Nanobody variants against a four helix bundle protein

The surface covered by this nanobody was a mostly helical face of its target, a four helix bundle protein from Bacteroidota. It brought together stretches from both ends of the target chain, mixing aromatic and aliphatic side chains with charged ones. Everything said here about binding came from a computed assessment of the interface, and the structures too were predicted rather than measured.

The target sequence was: MDFNQLFRDRTKNFSISIIKSLSSLPYSDALSIIRKQIIRSSTSVAANYRAVARARSEKERFAKICIVVEEIDETQLWLEIIEELGYLSPENILNLKSECEELVKVMTTYKFKLSQNKTE

The starting nanobody was: EVQLVESGGGLVQPGGSLRLSCAASGFTISTAYMSWVRQAPGKGLEWIGRIGIGGFTAYNPSLKSLVTISRDNSKNTLYLQMNSLRAEDTATYYCAKGKGPGFFGVDPLDVIDYWGQGTTVTVSS

Co-folded model of the target and the binder:
Amino acid sequence: MDFNQLFRDRTKNFSISIIKSLSSLPYSDALSIIRKQIIRSSTSVAANYRAVARARSEKERFAKICIVVEEIDETQLWLEIIEELGYLSPENILNLKSECEELVKVMTTYKFKLSQNKTE
Amino acid sequence: EVQLVESGGGLVQPGGSLRLSCAASGFTISTAYMSWVRQAPGKGLEWIGRIGIGGFTAYNPSLKSLVTISRDNSKNTLYLQMNSLRAEDTATYYCAKGKGPGFFGVDPLDVIDYWGQGTTVTVSS
Repeated sequence: MDFNQLFRDRTKNFSISIIKSLSSLPYSDALSIIRKQIIRSSTSVAANYRAVARARSEKERFAKICIVVEEIDETQLWLEIIEELGYLSPENILNLKSECEELVKVMTTYKFKLSQNKTE
Repeated sequence: EVQLVESGGGLVQPGGSLRLSCAASGFTISTAYMSWVRQAPGKGLEWIGRIGIGGFTAYNPSLKSLVTISRDNSKNTLYLQMNSLRAEDTATYYCAKGKGPGFFGVDPLDVIDYWGQGTTVTVSS
């Protein structure tokens, strides 16, 4: 199984789903700020995961996975805020939160494995 | 009790399309991680992909251009759409229920706890 390709696809698709869900929402000052923040953090997950997959050394790979974990965790915060403010339908926010939670768990586990010097 | 019953298999010509169905009972599929798996004659199990609780799909990269997984929560039914079928796609296709989301580097087959009986697809001229 090409796990690197699987998760490149998965993180990209997640960020696209976030962009699509939020781009059609009407303007407000609060939503404008929150929308920018979650789009930045979720696309950063995808971009930095590609860097993990292409890392030239174990040190570089660990540094990039740390960034991925930080950005997916931040994305989770923004989804929680979006949910509590009611910006998305319950079904849409549940779908995004579920995928985000899976990615948090996956990337945190990957970071842990890399911290044990068990690369390959 | 958890039961998974696949249907829609049969004979199809090369280049054809087929949609398989999996009727689930004993649980709500929208609360579970559902997978499709296939086994060609004389070969090992090959994970095709899955749909998560939130409806996000993930596919075996070698198959992602050929397959689409979907579900109808109102019918408690999982679907596998296959297109541009070739002889090497001849296999028994299984619907499967997972224990959890899985993890990087964990074989997706290792998280499966319930299997259907399978439905056979034969791609032949």

Residues were numbered sequentially along each chain, not by an antibody scheme. At the start, the binder's CDR2 laid Phe56 against target Phe14, Ser17, Asn95, Leu96 and Glu99, while its Arg50 formed a salt bridge with target Glu102. From CDR3, Phe104 met target Phe3, Phe7 and Tyr110, and the framework covered the beginning of the target chain. Each mutant was made from, and compared with, the best design up to that point, called the parent.

The first mutant changed binder Tyr33 to Phe in CDR1 and Gly54 to Ala in CDR2, and it ranked far lower. Tyr33 had rested on target Glu102, and Gly54 had grazed target Asn95 and Ser98. The mutant could not be placed reliably on the target, so the lost hydroxyl, the added methyl or both could have been responsible.

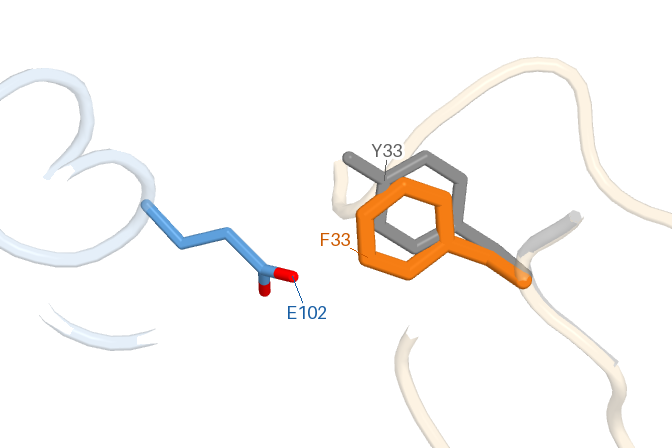
Tyr33 to Phe, overlaid on the parent's pose beside target Glu102, with the old side chain gray, the new one orange and target residues blue. These views use one predicted model apiece and draw its polar contacts as dashes; the text counts only contacts that most of the models share.

With binder Thr31 to Ser, in CDR1, computed binding went up, and this mutant became the parent. Neither the threonine nor the serine, which is a methyl group smaller, kept a consistent contact with the target, so the contacts did not explain the gain.

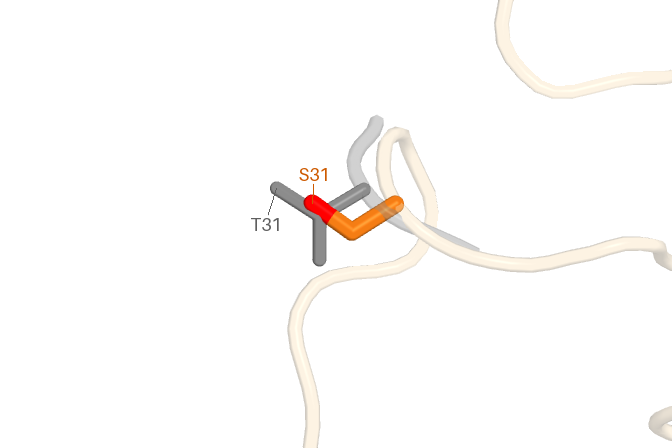
Thr31 to Ser, with no target residue near enough to be drawn.

Changing binder Phe56 to Tyr together with Phe104 to Trp gave a large predicted loss. Both rings had occupied largely nonpolar patches, the first around target Phe14 and Leu96, the second around target Phe3, Phe7 and Tyr110. Each replacement added bulk and a polar group. No dependable binding pose emerged, and the pair could not show which change mattered.

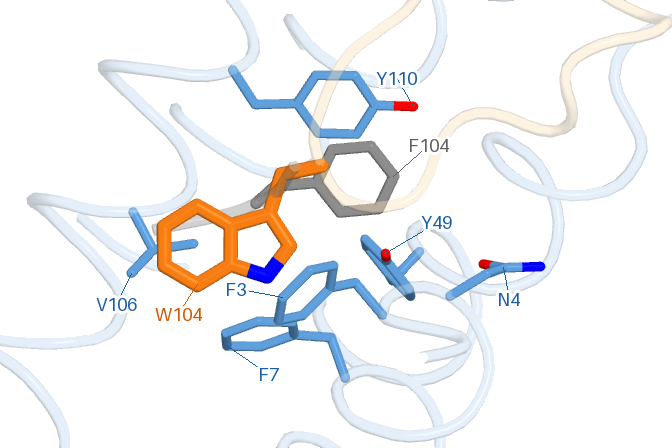
Phe104 to Trp among target Phe3, Asn4, Phe7, Tyr49, Val106 and Tyr110.

Binder Phe56 to Asp, combined with Pro101 to Val in CDR3, was predicted to bind far more weakly. Aspartate put a negative charge where the ring had met target Phe14, Leu96 and the acidic Glu99. Valine removed the backbone restraint of a proline that had leaned on target Glu102. Either might have explained why the mutant's position on the target was uncertain.

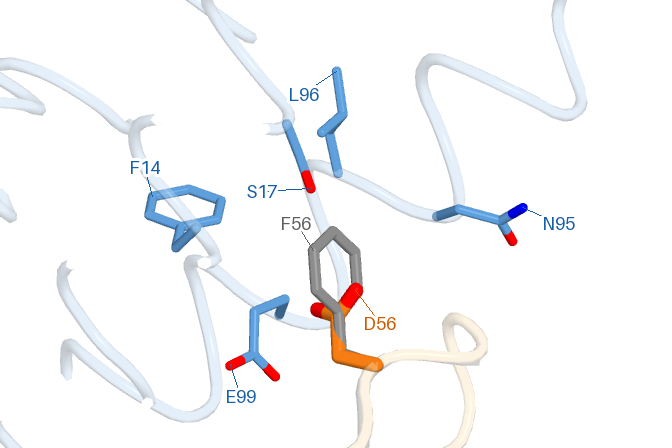
Phe56 to Asp, overlaid on the parent's pose, with target Phe14, Ser17, Asn95, Leu96 and Glu99.

On its own, binder Phe56 to Tyr sharply decreased predicted affinity. A single added hydroxyl was enough to leave the nanobody without a convincing pose. The site formed by target Phe14, Ser17, Leu96 and Glu99 probably had no room or no hydrogen-bond partner for it. This mutation could also have accounted for the earlier loss alongside Trp104, leaving the tryptophan's effect unknown.

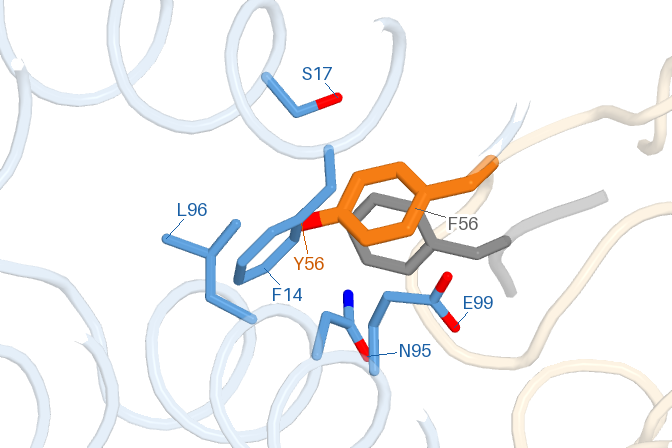
Phe56 to Tyr beside target Phe14, Ser17, Asn95, Leu96 and Glu99.

The next mutant carried binder Tyr33 to Ser and Phe104 to Ile, and it ranked higher. Serine gave up the tyrosine's contact with target Glu102. Isoleucine kept target Phe7 and Tyr110 but exchanged Phe3 and Asn4 for Tyr49, Val106 and Met107, plausible neighbours for a branched hydrocarbon. Elsewhere, binder Pro101 gained a backbone hydrogen bond to target Arg10 and contact with Val106, while binder Lys64 stopped packing against target Asp9. Neither mutation could be credited alone, and both passed into the new parent.

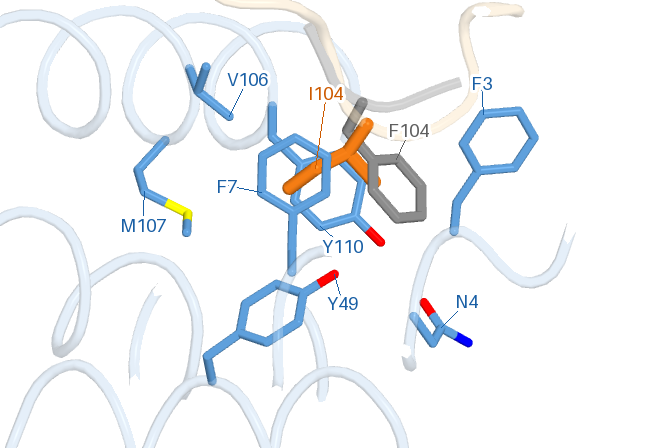
Phe104 to Ile among target Phe3, Asn4, Phe7, Tyr49, Val106, Met107 and Tyr110.

When binder Phe56 to Asp was made alone in this parent, computed binding went down steeply. The ring's contacts with target Phe14, Ser17, Leu96 and Glu99 gave way to no trustworthy arrangement. A short carboxylate presumably covered little of the nonpolar surface, was costly to remove from water, and may have been repelled by the glutamate.

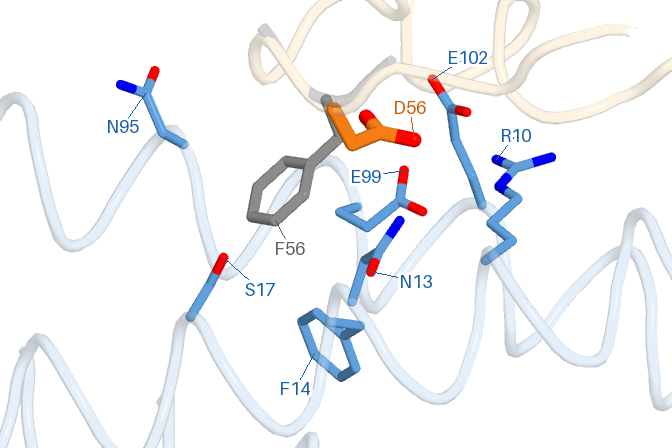
Phe56 to Asp, overlaid on the parent's pose, with target residues including Arg10, Phe14, Ser17 and Glu99.

Binder Gly54 to Ser brought a predicted loss. Where glycine had only brushed target Asn95 and Ser98, serine sat against Ser98 and Glu99 and formed a hydrogen bond to the latter. Those added contacts did not explain the decline. Glycine can adopt backbone angles that strain other residues, so the loop may have paid for carrying a side chain.

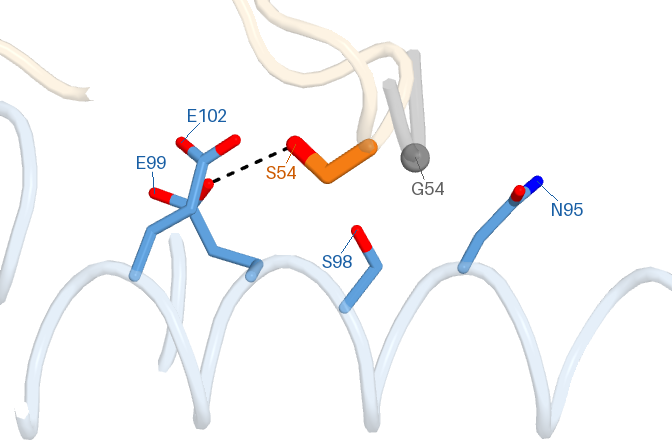
Gly54 to Ser near target Asn95, Ser98, Glu99 and Glu102.

A pair of mutations in the binder's CDR3, Gly102 to Ala and Pro108 to Gly, ranked far below the parent. Gly102 had lightly touched target Phe7 and Val106, and Pro108 had lain against target Met1 and Phe3. The mutant had no reliable pose. Trading proline for glycine might have loosened the loop and removed packing, but the alanine's part was not separated.

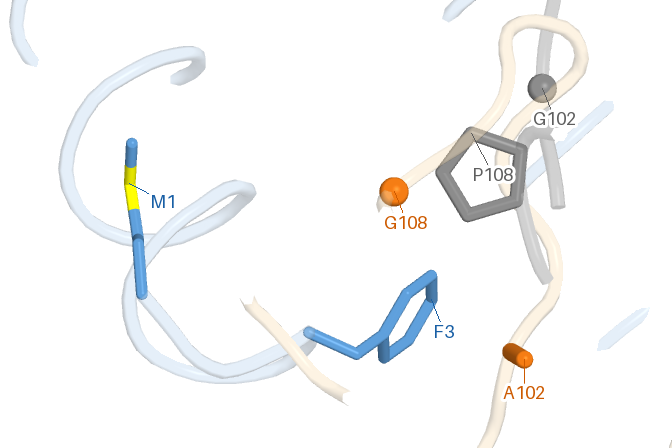
Pro108 to Gly and Gly102 to Ala, with target Met1 and Phe3.

For binder Phe56 to Leu with Ile104 to Met, predicted affinity decreased greatly. Both positions stayed hydrophobic, but the flat ring beside target Phe14 was gone, and the branched side chain beside target Phe7 and Tyr110 became a flexible one. The complex could not be modelled with confidence, suggesting that shape mattered at one or both sites.

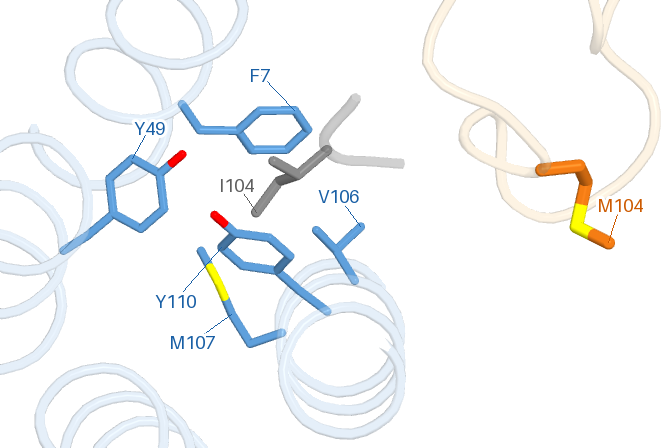
Ile104 to Met, overlaid on the parent's pose, with target Phe7, Tyr49, Val106, Met107 and Tyr110.

The mutant with binder Pro101 to Tyr and Phe103 to Trp was predicted to bind more weakly. Proline's backbone hydrogen bond to target Arg10 and its contacts with Glu102 and Val106 were replaced by tyrosine resting on target Lys105. Binder Phe103 had met target Thr109, whereas tryptophan only skimmed Phe3, Phe7 and Val106. Together, the larger rings seemed to seat CDR3 less snugly.

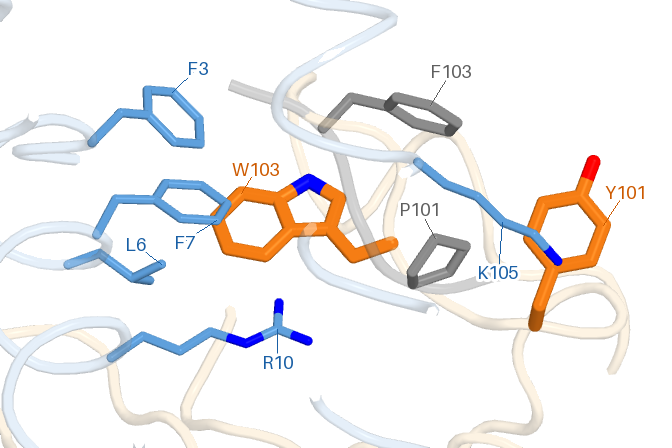
Pro101 to Tyr and Phe103 to Trp, with the parent overlaid on the mutant's pose near target Phe3, Leu6, Phe7, Arg10 and Lys105.

Changing binder Gly102 to Ile together with Ile104 to Phe gave a large predicted gain. Ile102 made only glancing contact with target Phe3, Phe7, Arg10 and Val106. The restored Phe104 returned to target Phe3 and Asn4, kept Phe7 and Tyr110, and left Tyr49, Val106 and Met107. Meanwhile, binder Pro101 lost its hydrogen bond to target Arg10 and its contact with Val106, and binder Pro108 lost target Phe3. Isoleucine may have added nonpolar cover or steadied the loop, but the contacts did not explain a gain this size, and neither mutation was isolated. Both were carried forward in the new parent.

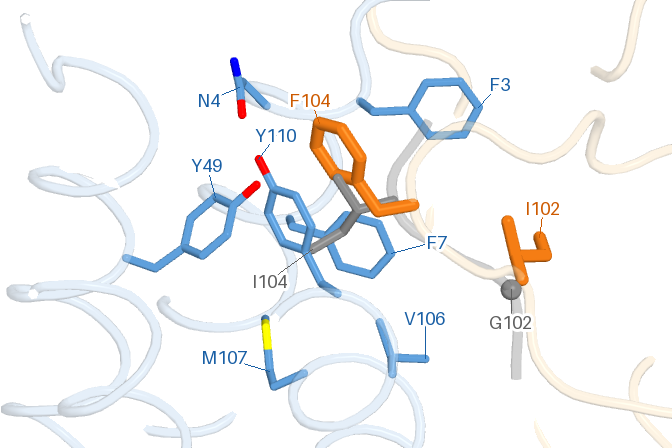
Ile104 to Phe and Gly102 to Ile, with target residues including Phe3, Phe7, Val106 and Tyr110.

With binder Gly54 to Val, computed binding went far down. Glycine had sat just within reach of target Asn95 and Ser98, and with valine no credible pose was found. As with serine, a side chain may have strained or crowded this part of CDR2, and valine's branching would have made it harder to accommodate.

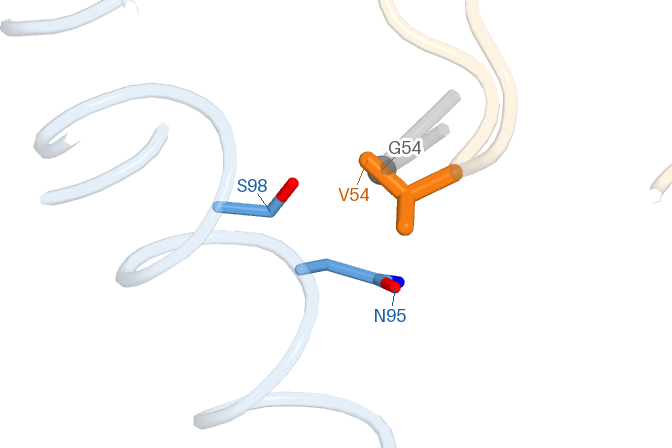
Gly54 to Val beside target Asn95 and Ser98.

Binder Phe103 to Pro and Phe104 to Pro, made together, ranked much lower. Phe103 had pressed against target Val106 and Thr109, but its replacement scarcely reached Phe7 and Val106. Binder Pro104 kept target Phe7 and Tyr110 and exchanged Phe3 and Asn4 for Tyr49 and Val106. The loop still met the patch, though probably with too little surface or an unsuitable backbone shape.

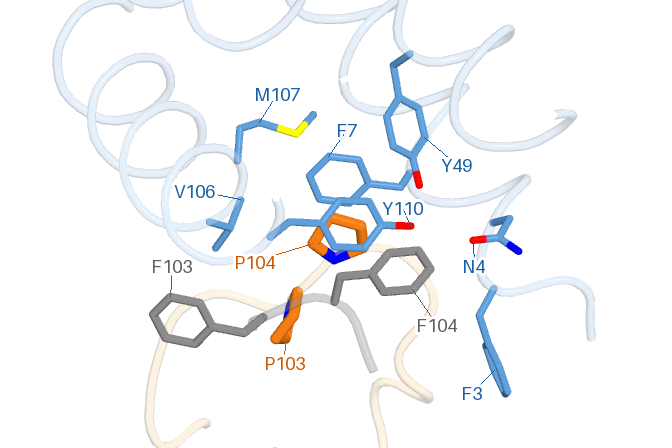
Phe104 to Pro and Phe103 to Pro, with target residues including Phe3, Phe7, Tyr49, Val106 and Tyr110.

Binder Gly54 to Thr decreased predicted affinity by a wide margin. Threonine packed against target Asn95 and Ser98, which glycine had hardly touched, so closer contact again brought no benefit. Like valine, threonine branches next to the backbone, and their shared result pointed to size or backbone geometry more than polarity.

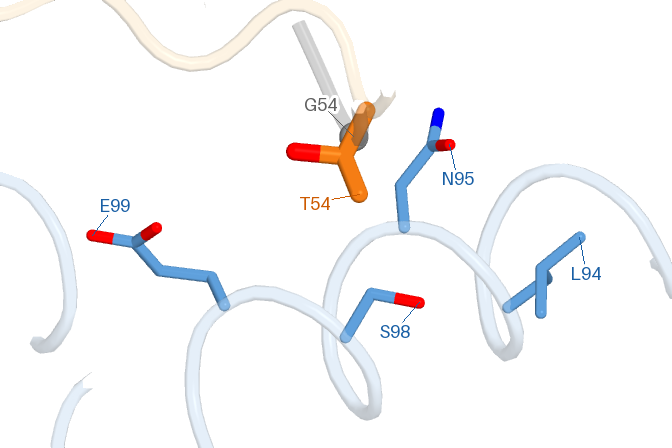
Gly54 to Thr near target Leu94, Asn95, Ser98 and Glu99.

In the binder's CDR3, Gly105 to Phe with Pro108 to Ile was predicted to bind much more weakly. Glycine had grazed target Phe3, while the new ring lay against Tyr110. Isoleucine kept proline's contact with target Met1 and added Phe3. Binder Ile102 settled against target Phe7, binder Phe104 traded target Asn4 for Tyr49 and Val106, and binder Pro61 lost target Met1. The contacts offered no clear explanation, although replacing both a glycine and a proline could have disturbed the loop's preferred shape.

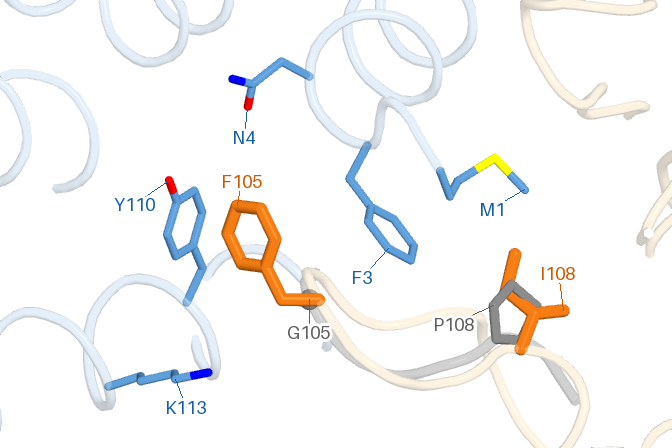
Pro108 to Ile and Gly105 to Phe, with target Met1, Phe3, Asn4, Tyr110 and Lys113.

The best design of the series ranked far higher than the start. It carried Thr31 to Ser, Tyr33 to Ser and Gly102 to Ile, with position 104 back at phenylalanine.

Its sequence was: EVQLVESGGGLVQPGGSLRLSCAASGFTISSASMSWVRQAPGKGLEWIGRIGIGGFTAYNPSLKSLVTISRDNSKNTLYLQMNSLRAEDTATYYCAKGKGPIFFGVDPLDVIDYWGQGTTVTVSS

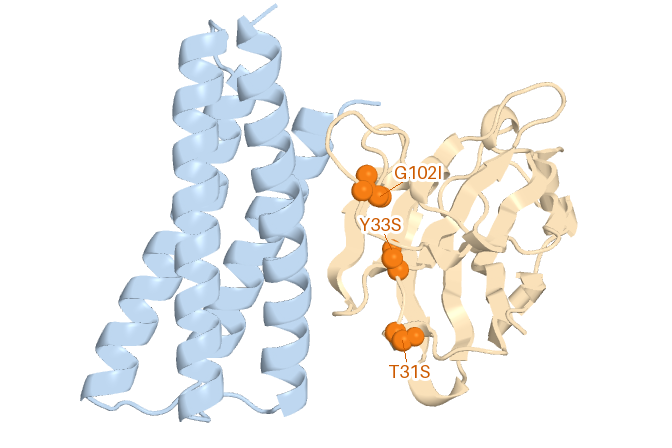
The whole final complex, with the target pale blue, the binder pale orange and the side chains that differ from the start as orange spheres.

Overall, the predictions favored a binder that covered two largely nonpolar patches. At target Phe14, Ser17, Leu96 and Glu99, they favored phenylalanine at binder position 56. Around target Phe3, Phe7, Val106, Thr109 and Tyr110, they favored a hydrophobic CDR3, with Ile102, Phe103 and Phe104 the best combination tried, although Ile104 also appeared in an improved mutant. Around these patches, binder Trp47, Asn60, Pro61 and Pro108 covered target Met1, and binder Pro101 rested on target Glu102. Salt bridges joined binder Arg50 to target Glu102, despite the like charge of target Arg10 nearby, and binder Lys64 to target Asp9, though no mutation tested either.

The predictions also favored keeping glycine at binder position 54 and accepted serines at 31 and 33 that made no lasting contact. They disfavored a hydroxyl or a negative charge at 56, every side chain tried at 54 and, on the weaker evidence of paired mutations, replacing the CDR3 prolines or putting prolines in place of its aromatic rings. Extra contacts alone were a poor guide to predicted affinity.